# Side-chain substitutions in a nanobody directed at a high-potential iron-sulfur protein

A tryptophan, the penultimate residue of the high-potential iron-sulfur protein from Undibacterium, marked the site addressed by this 126-residue nanobody. The site consisted mostly of loops, which mixed leucine, alanine and proline with several charged residues.

Target sequence: MSLNRRTFVIRSVAGVAALTTCGFAIADDPQLLESDASAVEHGYKLDPSKVDKKKFPKYEAGQICGTCQLYEEKSKDMGGCALFPGKLVHVKAWCDAWG

Starting binder: EVQLVESGGGLVQPGGSLRLSCAASGRTDSTAVMAWFRQAPGQEREFVAGILLKRDVSLYADSVRGRFTNSRDNSKNTLYLQMNSLRAEDTAVYYCAALLRLNASGYISTSNYDYWGQGTLVTVSS

This is the structural model for those sequences.
């Protein structure tokens, strides 16, 4: 890393000016991956039928994020979940905090 | 109404352990989350660990996962935080907090919490 953005202002005069308004338009939060540590810890599955019932005996068919009190819809298929701040969960998914 | 009293803070060497206690009085059955926050000098309070009481689900900040463990004694309305493998950066005042209703706004922001304890100081120093 030989030269930083602060010293490359020359090249960025046109490009960075365009980025100052749209470069900080907040994109949607990243999706929670089933492999993420918090997802594994809480049994998050995109397909609830694949939930490990030995580890998560509370699971019952029909429980999905979309019917959970912690869910906030963001789009047709995805929403926020209070259990996973900063991540989007799928409306048909499940985790151990469903209620 | 919930009253929260922390205890168990003290001086400990790096790599050591402490157990914090949060004694709750009042009706904790109406409480959705009990949590630990910490505040180092010059810093904002940050979420450390918590429990969703109805679902018995533990929550941990990434910085403490694997080192800190929640537990509780419902007969005494007491939440414990077992802190192992302590580091200098764990030095802070630790606060117990209660959140009555959890919604999609989550459990991380201090502004969501309805009741706070007075804090207990943990110092990790050689």
């Amino acid at each position: 890393m030989s030269l930083n953005r602060r010293t490359f202002v020359i090249r960025s005069v046109a490009g960075v000016a365009a980025l100052t308004t749209c470069g900080f338009a907040i994109a949607d939060d990243p999706q929670l991956l089933e492999s993420d540590a918090s997802a594994v810890e809480h049994g998050y599955k995109l397909d609830p039928s694949k939930v490990d019932k030995k580890k998560f005996p509370k699971y019952e068919a029909g429980q999905i994020c979309g019917t959970c009190q912690l869910y906030e819809e963001k789009s047709k298929d995805m929403g926020g979940c209070a259990l996973f701040p900063g991540k989007l969960v799928h409306v048909k998914a499940w985790c151990d905090a469903w209620g | 109404e919930v009253q929260l009293v922390e205890s168990g803070g003290g001086l400990v060497q790096p790599g050591g352990s402490l157990r914090l206690s949060c004694a709750a009085s009042g009706r904790t059955d109406s409480t959705a989350v009990m949590a630990w926050f910490r505040q180092a000098p010059g810093q904002e309070r940050e979420f450390v660990a918590g429990i969703l009481l109805k679902r018995d689900v533990s929550l941990y900040a990434d910085s403490v996962r694997g080192r800190f463990t929640n537990s509780r004694d419902n007969s005494k309305n007491t939440l414990y935080l077992q802190m192992n493998s302590l580091r200098a950066e764990d030095t802070a005042v630790y606060y117990c907090a209660a959140l009555l209703r959890l919604n999609a706004s989550g459990y991380i922001s201090t502004s969501n919490y309805d009741y706070w304890g007075q804090g207990t100081l943990v110092t990790v120093s050689s």

Binding was never measured, and all structures and outcomes described here were computed. Residues were numbered sequentially along each chain, without an antibody numbering scheme.

In the starting model, binder R55 in CDR2 lay against target A97 and W98 and hydrogen-bonded to the backbone of D96 and W98. It also formed a backbone hydrogen bond with target K58, whose positive charge sat near its own. Binder V57 rested on target D96 and A97, binder L59 met target L83, and framework R65 formed a salt bridge with target E41. From CDR3, binder L102, A104, Y107 and I108 together covered target L70, E72, A82, L83 and P85. This design served as the first lead.

## Round 1: R55P+Y107W

In terms of predicted binding, R55P+Y107W made the binder inferior to the current lead and was dropped. The variant could not be placed reliably on the target. Proline lacks the hydrogen-bond donors that arginine offered the target's C-terminal loop, and tryptophan may have disturbed the bond from binder Y107 to the backbone of target L83. Either change could have been responsible.

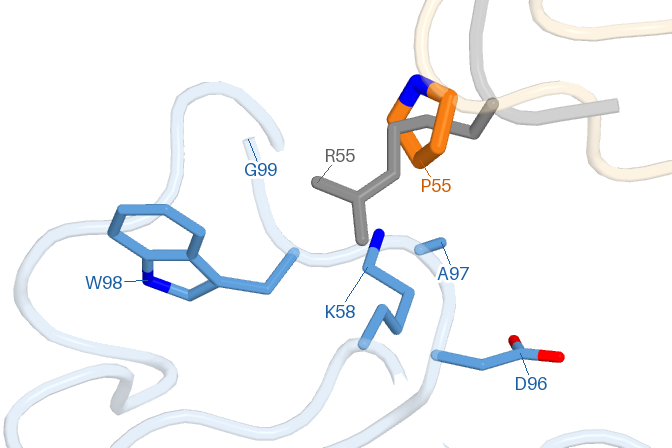
R55P near target K58 and D96 to G99, with the old side chain gray, the new one orange and target residues blue. These views use one predicted model apiece and draw its polar contacts as dashes; the description keeps to bonds found in a majority of the models.

## Round 2: S58N+Y107F

With S58N+Y107F in place, the binder was expected to bind about as well as the current lead, which was retained. Binder N58 in CDR2 gained a backbone hydrogen bond with target H42, which serine had only grazed. Binder F107 gave up tyrosine's hydrogen bond to target L83 and its contact with P85, settling against L70, A82 and L83. Gains and losses may have cancelled.

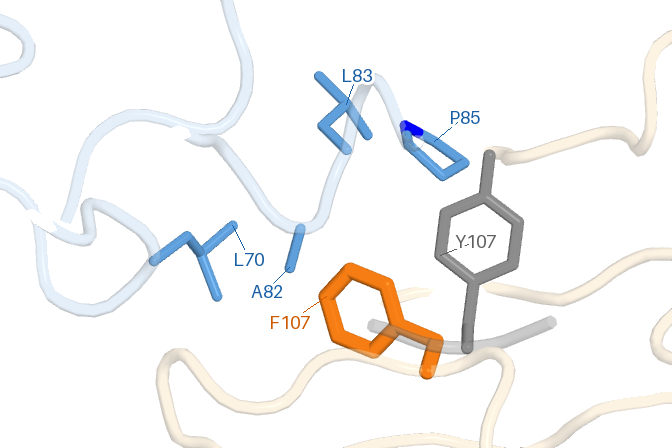
Y107F beside target L70, A82, L83 and P85.

## Round 3: A104L+I108L

Judged against the current lead, A104L+I108L conferred improved predicted binding, and both mutations were carried forward. Binder A104 had reached only target E72, whereas leucine extended to G80 and C81 as well. Binder L108 largely withdrew from target P85, and binder R55 no longer held its charge close to target K58. Broader packing at 104 was a plausible cause, although it was not isolated.

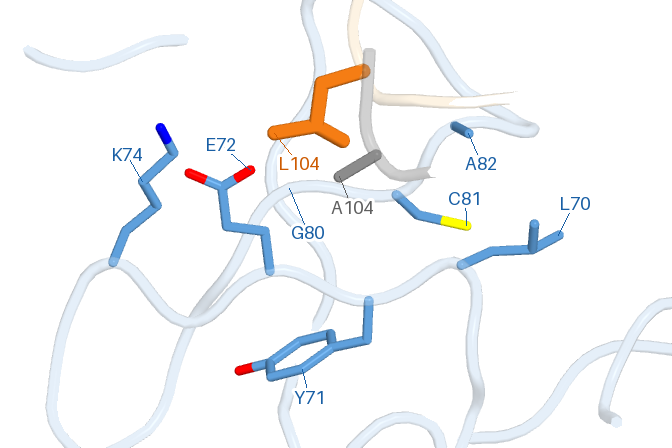
A104L with target L70, E72, G80, C81 and their neighbours.

## Round 4: V33I+Y107F

Engineered into the current lead, V33I+Y107F loosened modelled binding and was set aside. Binder position 33, in CDR1, made no lasting target contact with either side chain. Binder F107 kept tyrosine's contact with target L83 and added A82, but binder L102 lost A82 in exchange. These small shifts did not clearly explain the decline.

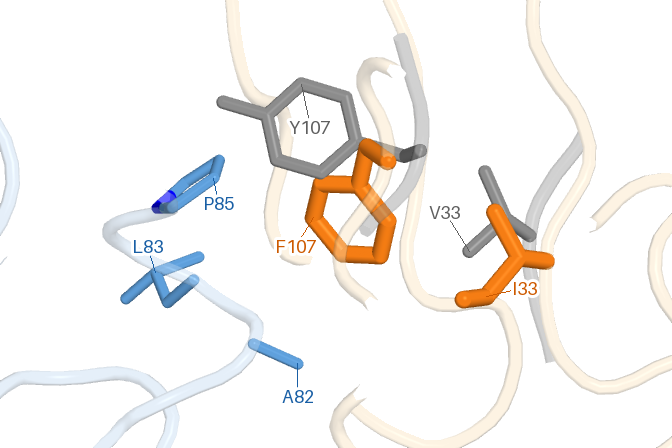
Y107F and V33I, shown with target A82, L83 and P85.

## Round 5: R55I+G106M

For binding the target, R55I+G106M was predicted to make the binder far inferior to the current lead. No dependable complex emerged. In the lead, binder R55 lay on target L70 and A97 and hydrogen-bonded to the A97 backbone, a bond that an isoleucine side chain cannot supply. Methionine also added bulk to CDR3 where glycine had just brushed target A82.

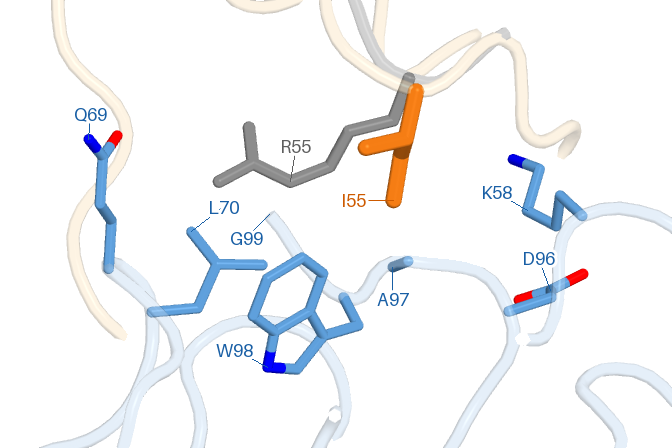
R55I laid onto the earlier design's pose, near target K58, L70, A97 and W98.

## Round 6: S58Y+L108R

Carrying S58Y+L108R, the binder was computed to bind much like the current lead and did not replace it. Binder Y58 only skimmed target E41 and H42, adding little to serine's reach. Binder R108 lost leucine's faint contact with target P85, while binder R55 gained a hydrogen bond to target Q69. Neither replaced residue had offered much contact, which may explain the tolerance.

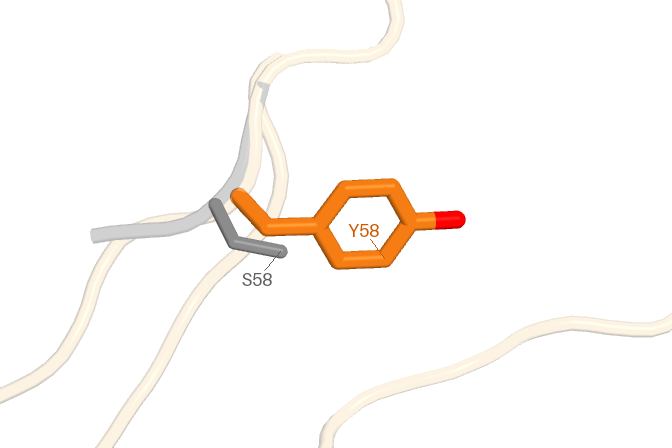
S58Y, with no target residue close enough to be drawn.

## Round 7: S58P+L104S

Relative to the current lead, S58P+L104S conferred diminished predicted binding. Binder S104 hydrogen-bonded to target E72 but gave up leucine's contacts with G80 and C81. Binder P58, like serine, remained marginal at target H42. The new polar bond may have been poor compensation for lost packing, or proline may have strained CDR2.

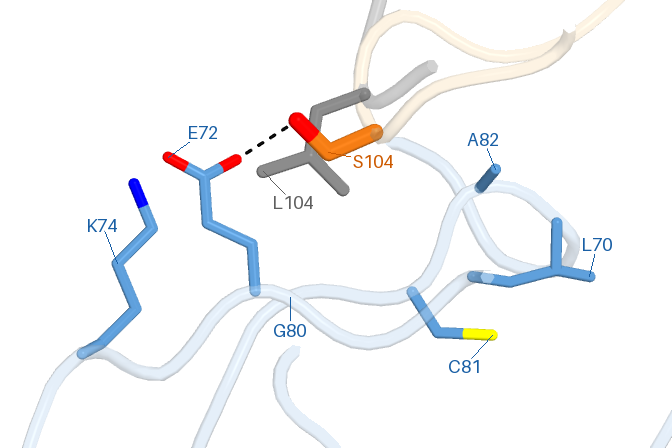
L104S among target L70, E72, K74, G80, C81 and A82.

## Round 8: S58N+G106D

Introduced into the current lead, S58N+G106D weakened computed binding. Binder N58 stayed at the fringe of target E41 and H42. Binder D106 leaned on target P85, whereas glycine had grazed A82, and binder L104 lost its hold on target E72, G80 and C81. This suggested that the CDR3 loop had shifted at the expense of existing packing.

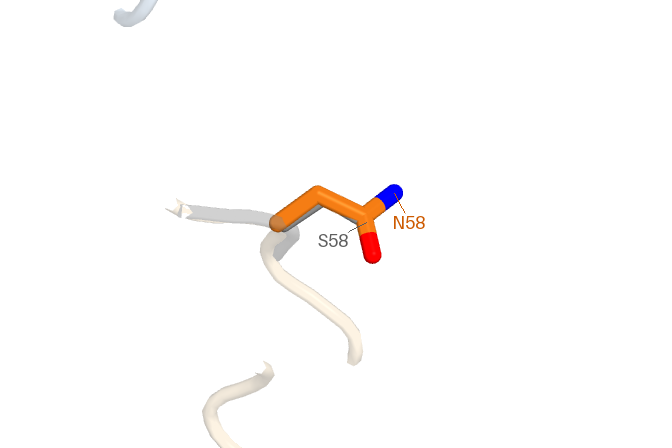
S58N, with no target residue near enough to appear.

## Round 9: L102E+Y107F

In terms of modelled binding, L102E+Y107F made the binder superior to the current lead, and both mutations were kept. Binder L102 had covered target L70 and A82, but glutamate scarcely reached L70. Binder F107 moved from target L83 to A82, and binder L104 took up target L70 while leaving G80 and C81. The neighbouring hydrophobic residues thus appeared to inherit the vacated surface, which could explain why Y107F fared differently here than with its earlier partners.

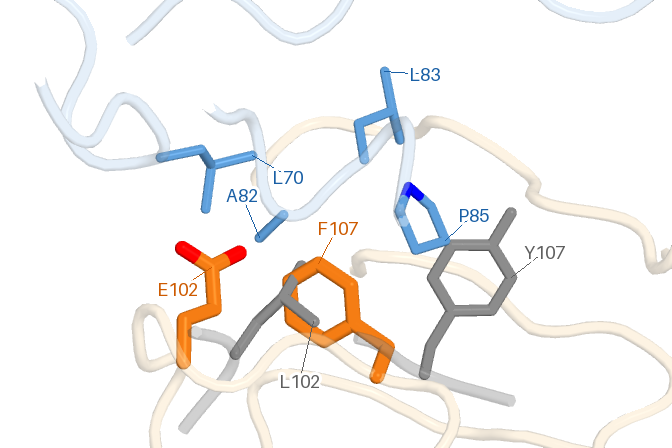
Y107F and L102E beside target L70, A82, L83 and P85.

## Round 10: D56R+L108Y

With D56R+L108Y in place, the binder was predicted to bind far better than the current lead and succeeded it. Binder L108 had by then rested on target P85 alone. Tyrosine spanned target L83 and P85 and hydrogen-bonded to the L83 backbone, a good chemical match for nonpolar side chains beside an accessible main chain. In CDR2, binder R56 lightly touched target K58, whereas aspartate had made no stable contact. The contacts pointed to the tyrosine, but a contribution from the charge reversal could not be excluded.

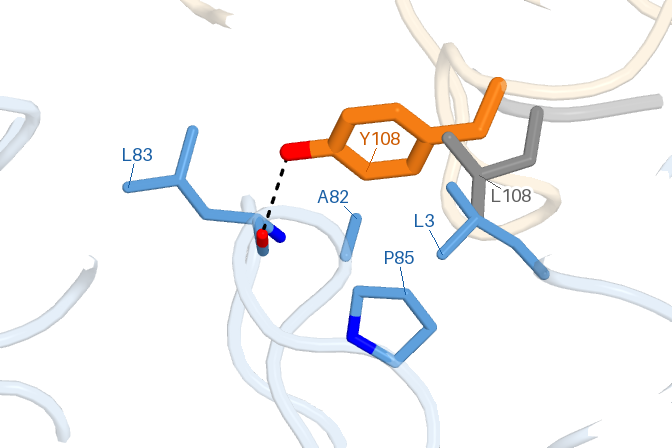
L108Y with target L3, A82, L83 and P85.

## Round 11: R56K+Y108W

Built into the current lead, R56K+Y108W greatly loosened predicted binding. Binder K56 retained the positive charge but lost arginine's slight contact with target K58. Binder W108 kept target P85 while losing both the packing and the hydrogen bond at L83. A larger aromatic ring apparently could not reproduce tyrosine's geometry.

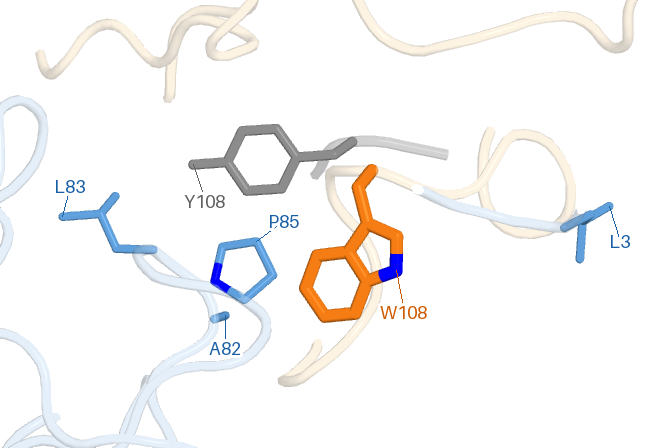
Y108W near target L3, A82, L83 and P85.

## Round 12: L52G+S109Y

Engineered into the current lead, L52G+S109Y sharply weakened modelled binding. The variant's position on the target was uncertain. In the lead, binder L52 in CDR2 had only grazed target L83, and binder S109 in CDR3 had no persistent contact, so direct contacts did not explain the loss. Glycine may have removed support within the binder, or tyrosine may have crowded its surroundings.

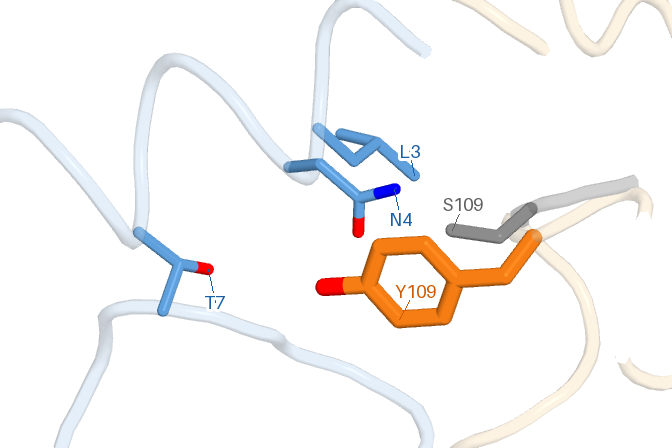
S109Y laid onto the earlier design's pose, with target L3, N4 and T7.

## Round 13: G106I+Y108S

In computed binding, G106I+Y108S left the binder far inferior to the current lead. Binder S108 lost tyrosine's interactions with target L83 and hardly reached P85, suggesting that a hydroxyl on so short a side chain was insufficient. Binder I106 met target P85 in place of glycine's light touch on A82. New contacts from binder S58 and Y60 to target H42 and E41, respectively, did not compensate.

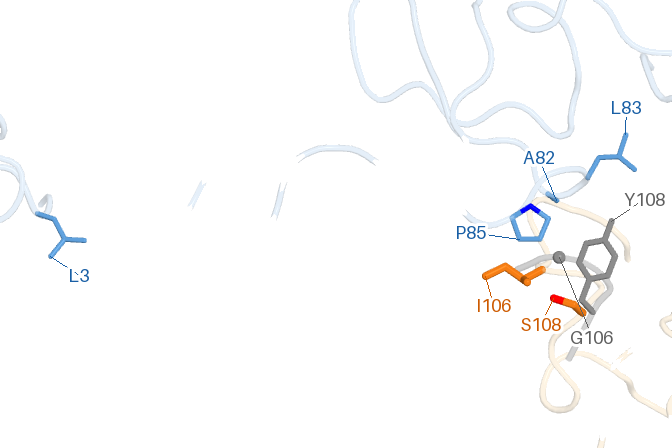
Y108S and G106I with target L3, A82, L83 and P85.

## Round 14: L52F+L104F

With L52F+L104F installed, the binder was expected to bind far worse than the current lead. No trustworthy arrangement of the complex was obtained. Binder L104 had sat on target L70, and binder L52 at the edge of target L83. Both mutations preserved hydrophobicity, so the size or shape of the rings was the likelier problem.

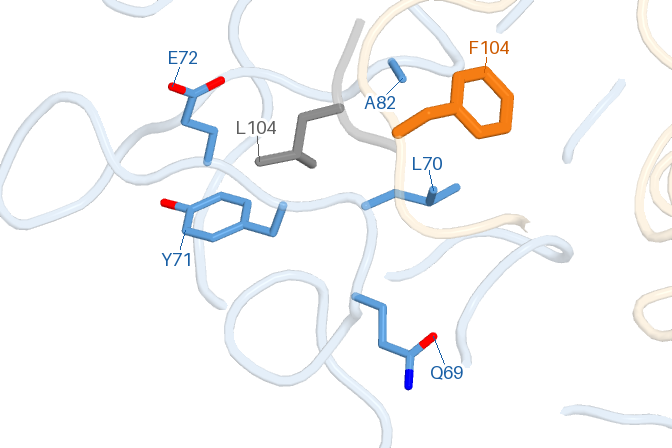
L104F beside target Q69 to E72 and A82.

## Round 15: L59M+G106F

Judged against the current lead, L59M+G106F conferred greatly diminished predicted binding. Binder M59 lay against target L83 just as leucine had, and binder F106 found no lasting partner where glycine had brushed target A82. The contacts did not account for so large a decline. One possibility was that CDR3 needed the backbone freedom of glycine.

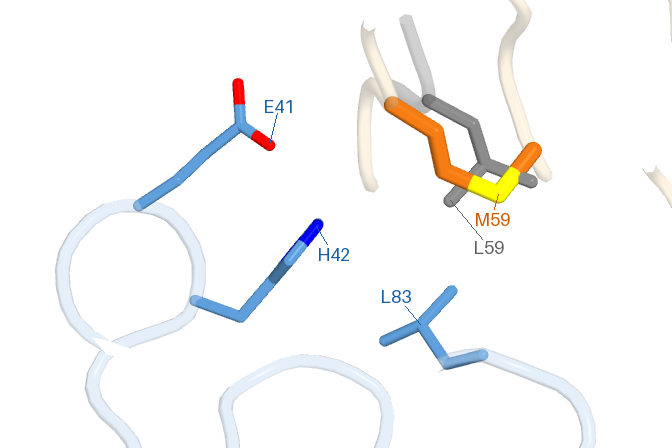
L59M near target E41, H42 and L83.

## Round 16: R55K+F107Y

Placed in the current lead, R55K+F107Y severely loosened computed binding. Binder K55 kept the backbone hydrogen bond with target K58 and the contact with A97. However, it lost arginine's packing against target L70 and G99 and its bonds to the A97 and G99 backbone. Binder Y107 covered target L70 and A82 as phenylalanine had. This suggested that charge alone could not replace arginine's flat, donor-rich guanidinium group, although the added hydroxyl at 107 may also have mattered.

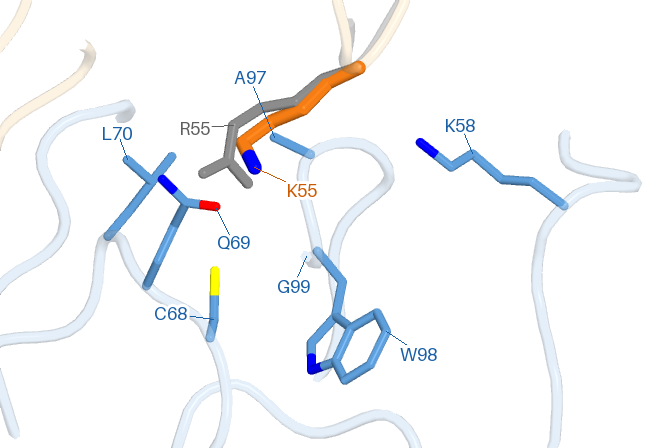
R55K among target K58, L70, A97, W98 and G99.

## Round 17: V57F+L104Y

As to binding the target, V57F+L104Y was predicted to make the binder far inferior to the current lead. The variant adopted no well-defined orientation. Binder V57 had fitted against target D96 and A97, and binder L104 against target L70. An aromatic ring may have been too large at either position.

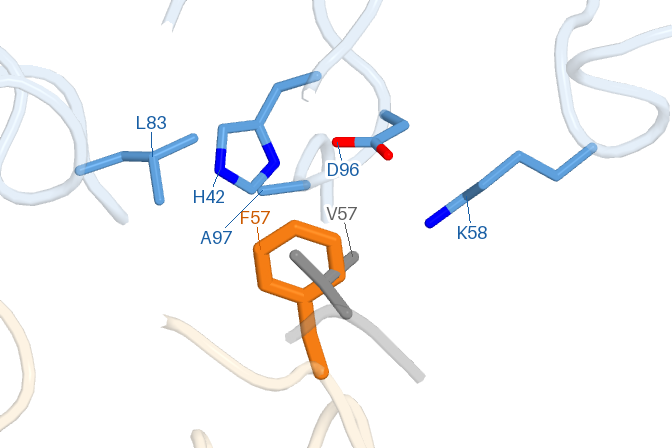
V57F with target H42, K58, L83, D96 and A97.

## Round 18: L104A+Y108I

With L104A+Y108I restoring the starting residues at both positions, the binder was modelled as binding far worse than the current lead. Binder A104 lost target L70 and only skimmed A82. Binder I108 kept target P85 but neither covered nor bonded to L83. The smaller side chains presumably left the nonpolar patch underfilled, despite a new backbone hydrogen bond between binder S58 and target H42.

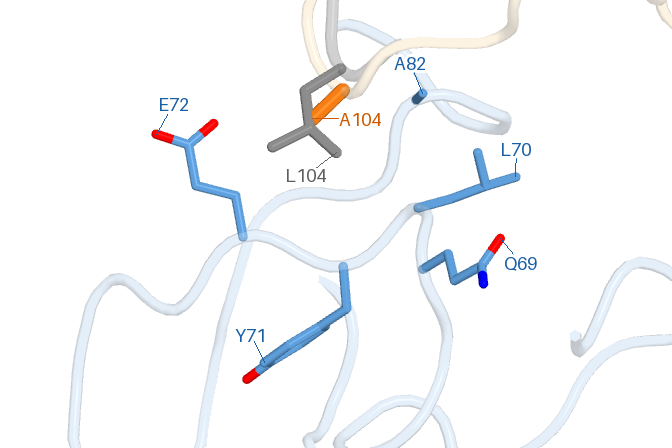
L104A beside target Q69 to E72 and A82.

## Round 19: G106D+Y108F

Compared with the current lead, G106D+Y108F conferred diminished predicted binding and was not adopted. Binder F108 preserved the packing on target L83 and P85 but, lacking a hydroxyl, lost the bond to the L83 backbone. Binder D106, like glycine, only grazed target A82. The missing bond was a plausible cause, although G106D had also accompanied a decline in round 8.

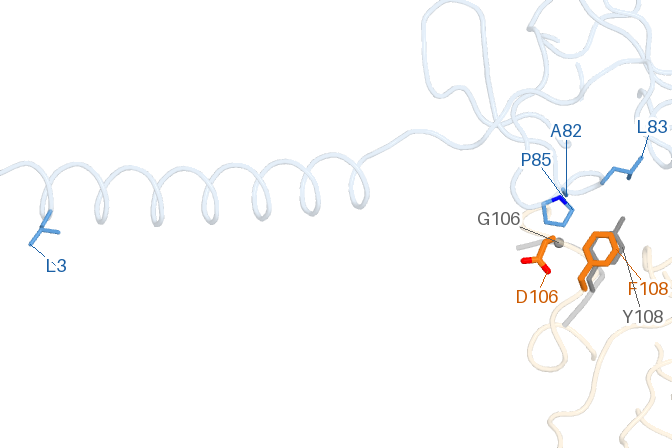
Y108F and G106D with target L3, A82, L83 and P85.

## The resulting design

The best design overall arose in round 10. It differed from the start by D56R+L102E+A104L+Y107F+I108Y and was predicted to bind far better, with a confidently modelled interface.

Final binder: EVQLVESGGGLVQPGGSLRLSCAASGRTDSTAVMAWFRQAPGQEREFVAGILLKRRVSLYADSVRGRFTNSRDNSKNTLYLQMNSLRAEDTAVYYCAALLRENLSGFYSTSNYDYWGQGTLVTVSS

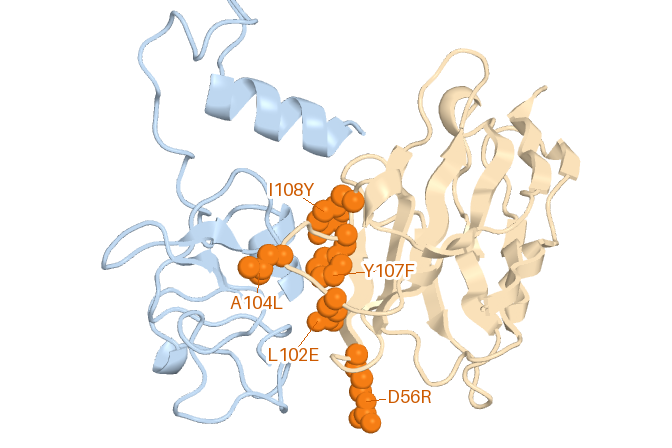
The whole final complex, with the target pale blue, the binder pale orange and side chains that differ from the start as orange spheres.

## What the target wanted from a binder

The predictions favored hydrogen bonds to the backbone of the target's loops, surrounded by well-fitted nonpolar side chains. Because mutations always came in pairs, the preferences at single positions remained inferences.

In CDR2, the favored residue at binder position 55 was arginine, lying across target L70, A97 and G99 and bonding to the C-terminal backbone. A compact binder V57 met target D96 and A97, and binder L59 met target L83. Framework R65 paired with target E41, although it was never varied.

In CDR3, the predictions favored tyrosine at 108, with its ring on target L83 and P85 and a hydrogen bond to the L83 backbone. They also favored a medium-sized aliphatic residue, leucine, at 104 against target L70. Phenylalanine at 107 covered target L70 and A82, but was part of an improvement only when introduced with L102E.

The predictions argued against replacing binder R55 or Y108, even conservatively, against small or aromatic residues at 104, and against phenylalanine at 57. Every variant that replaced binder G106 or L52 also fared worse, so the models favored keeping both despite their slight contact with the target.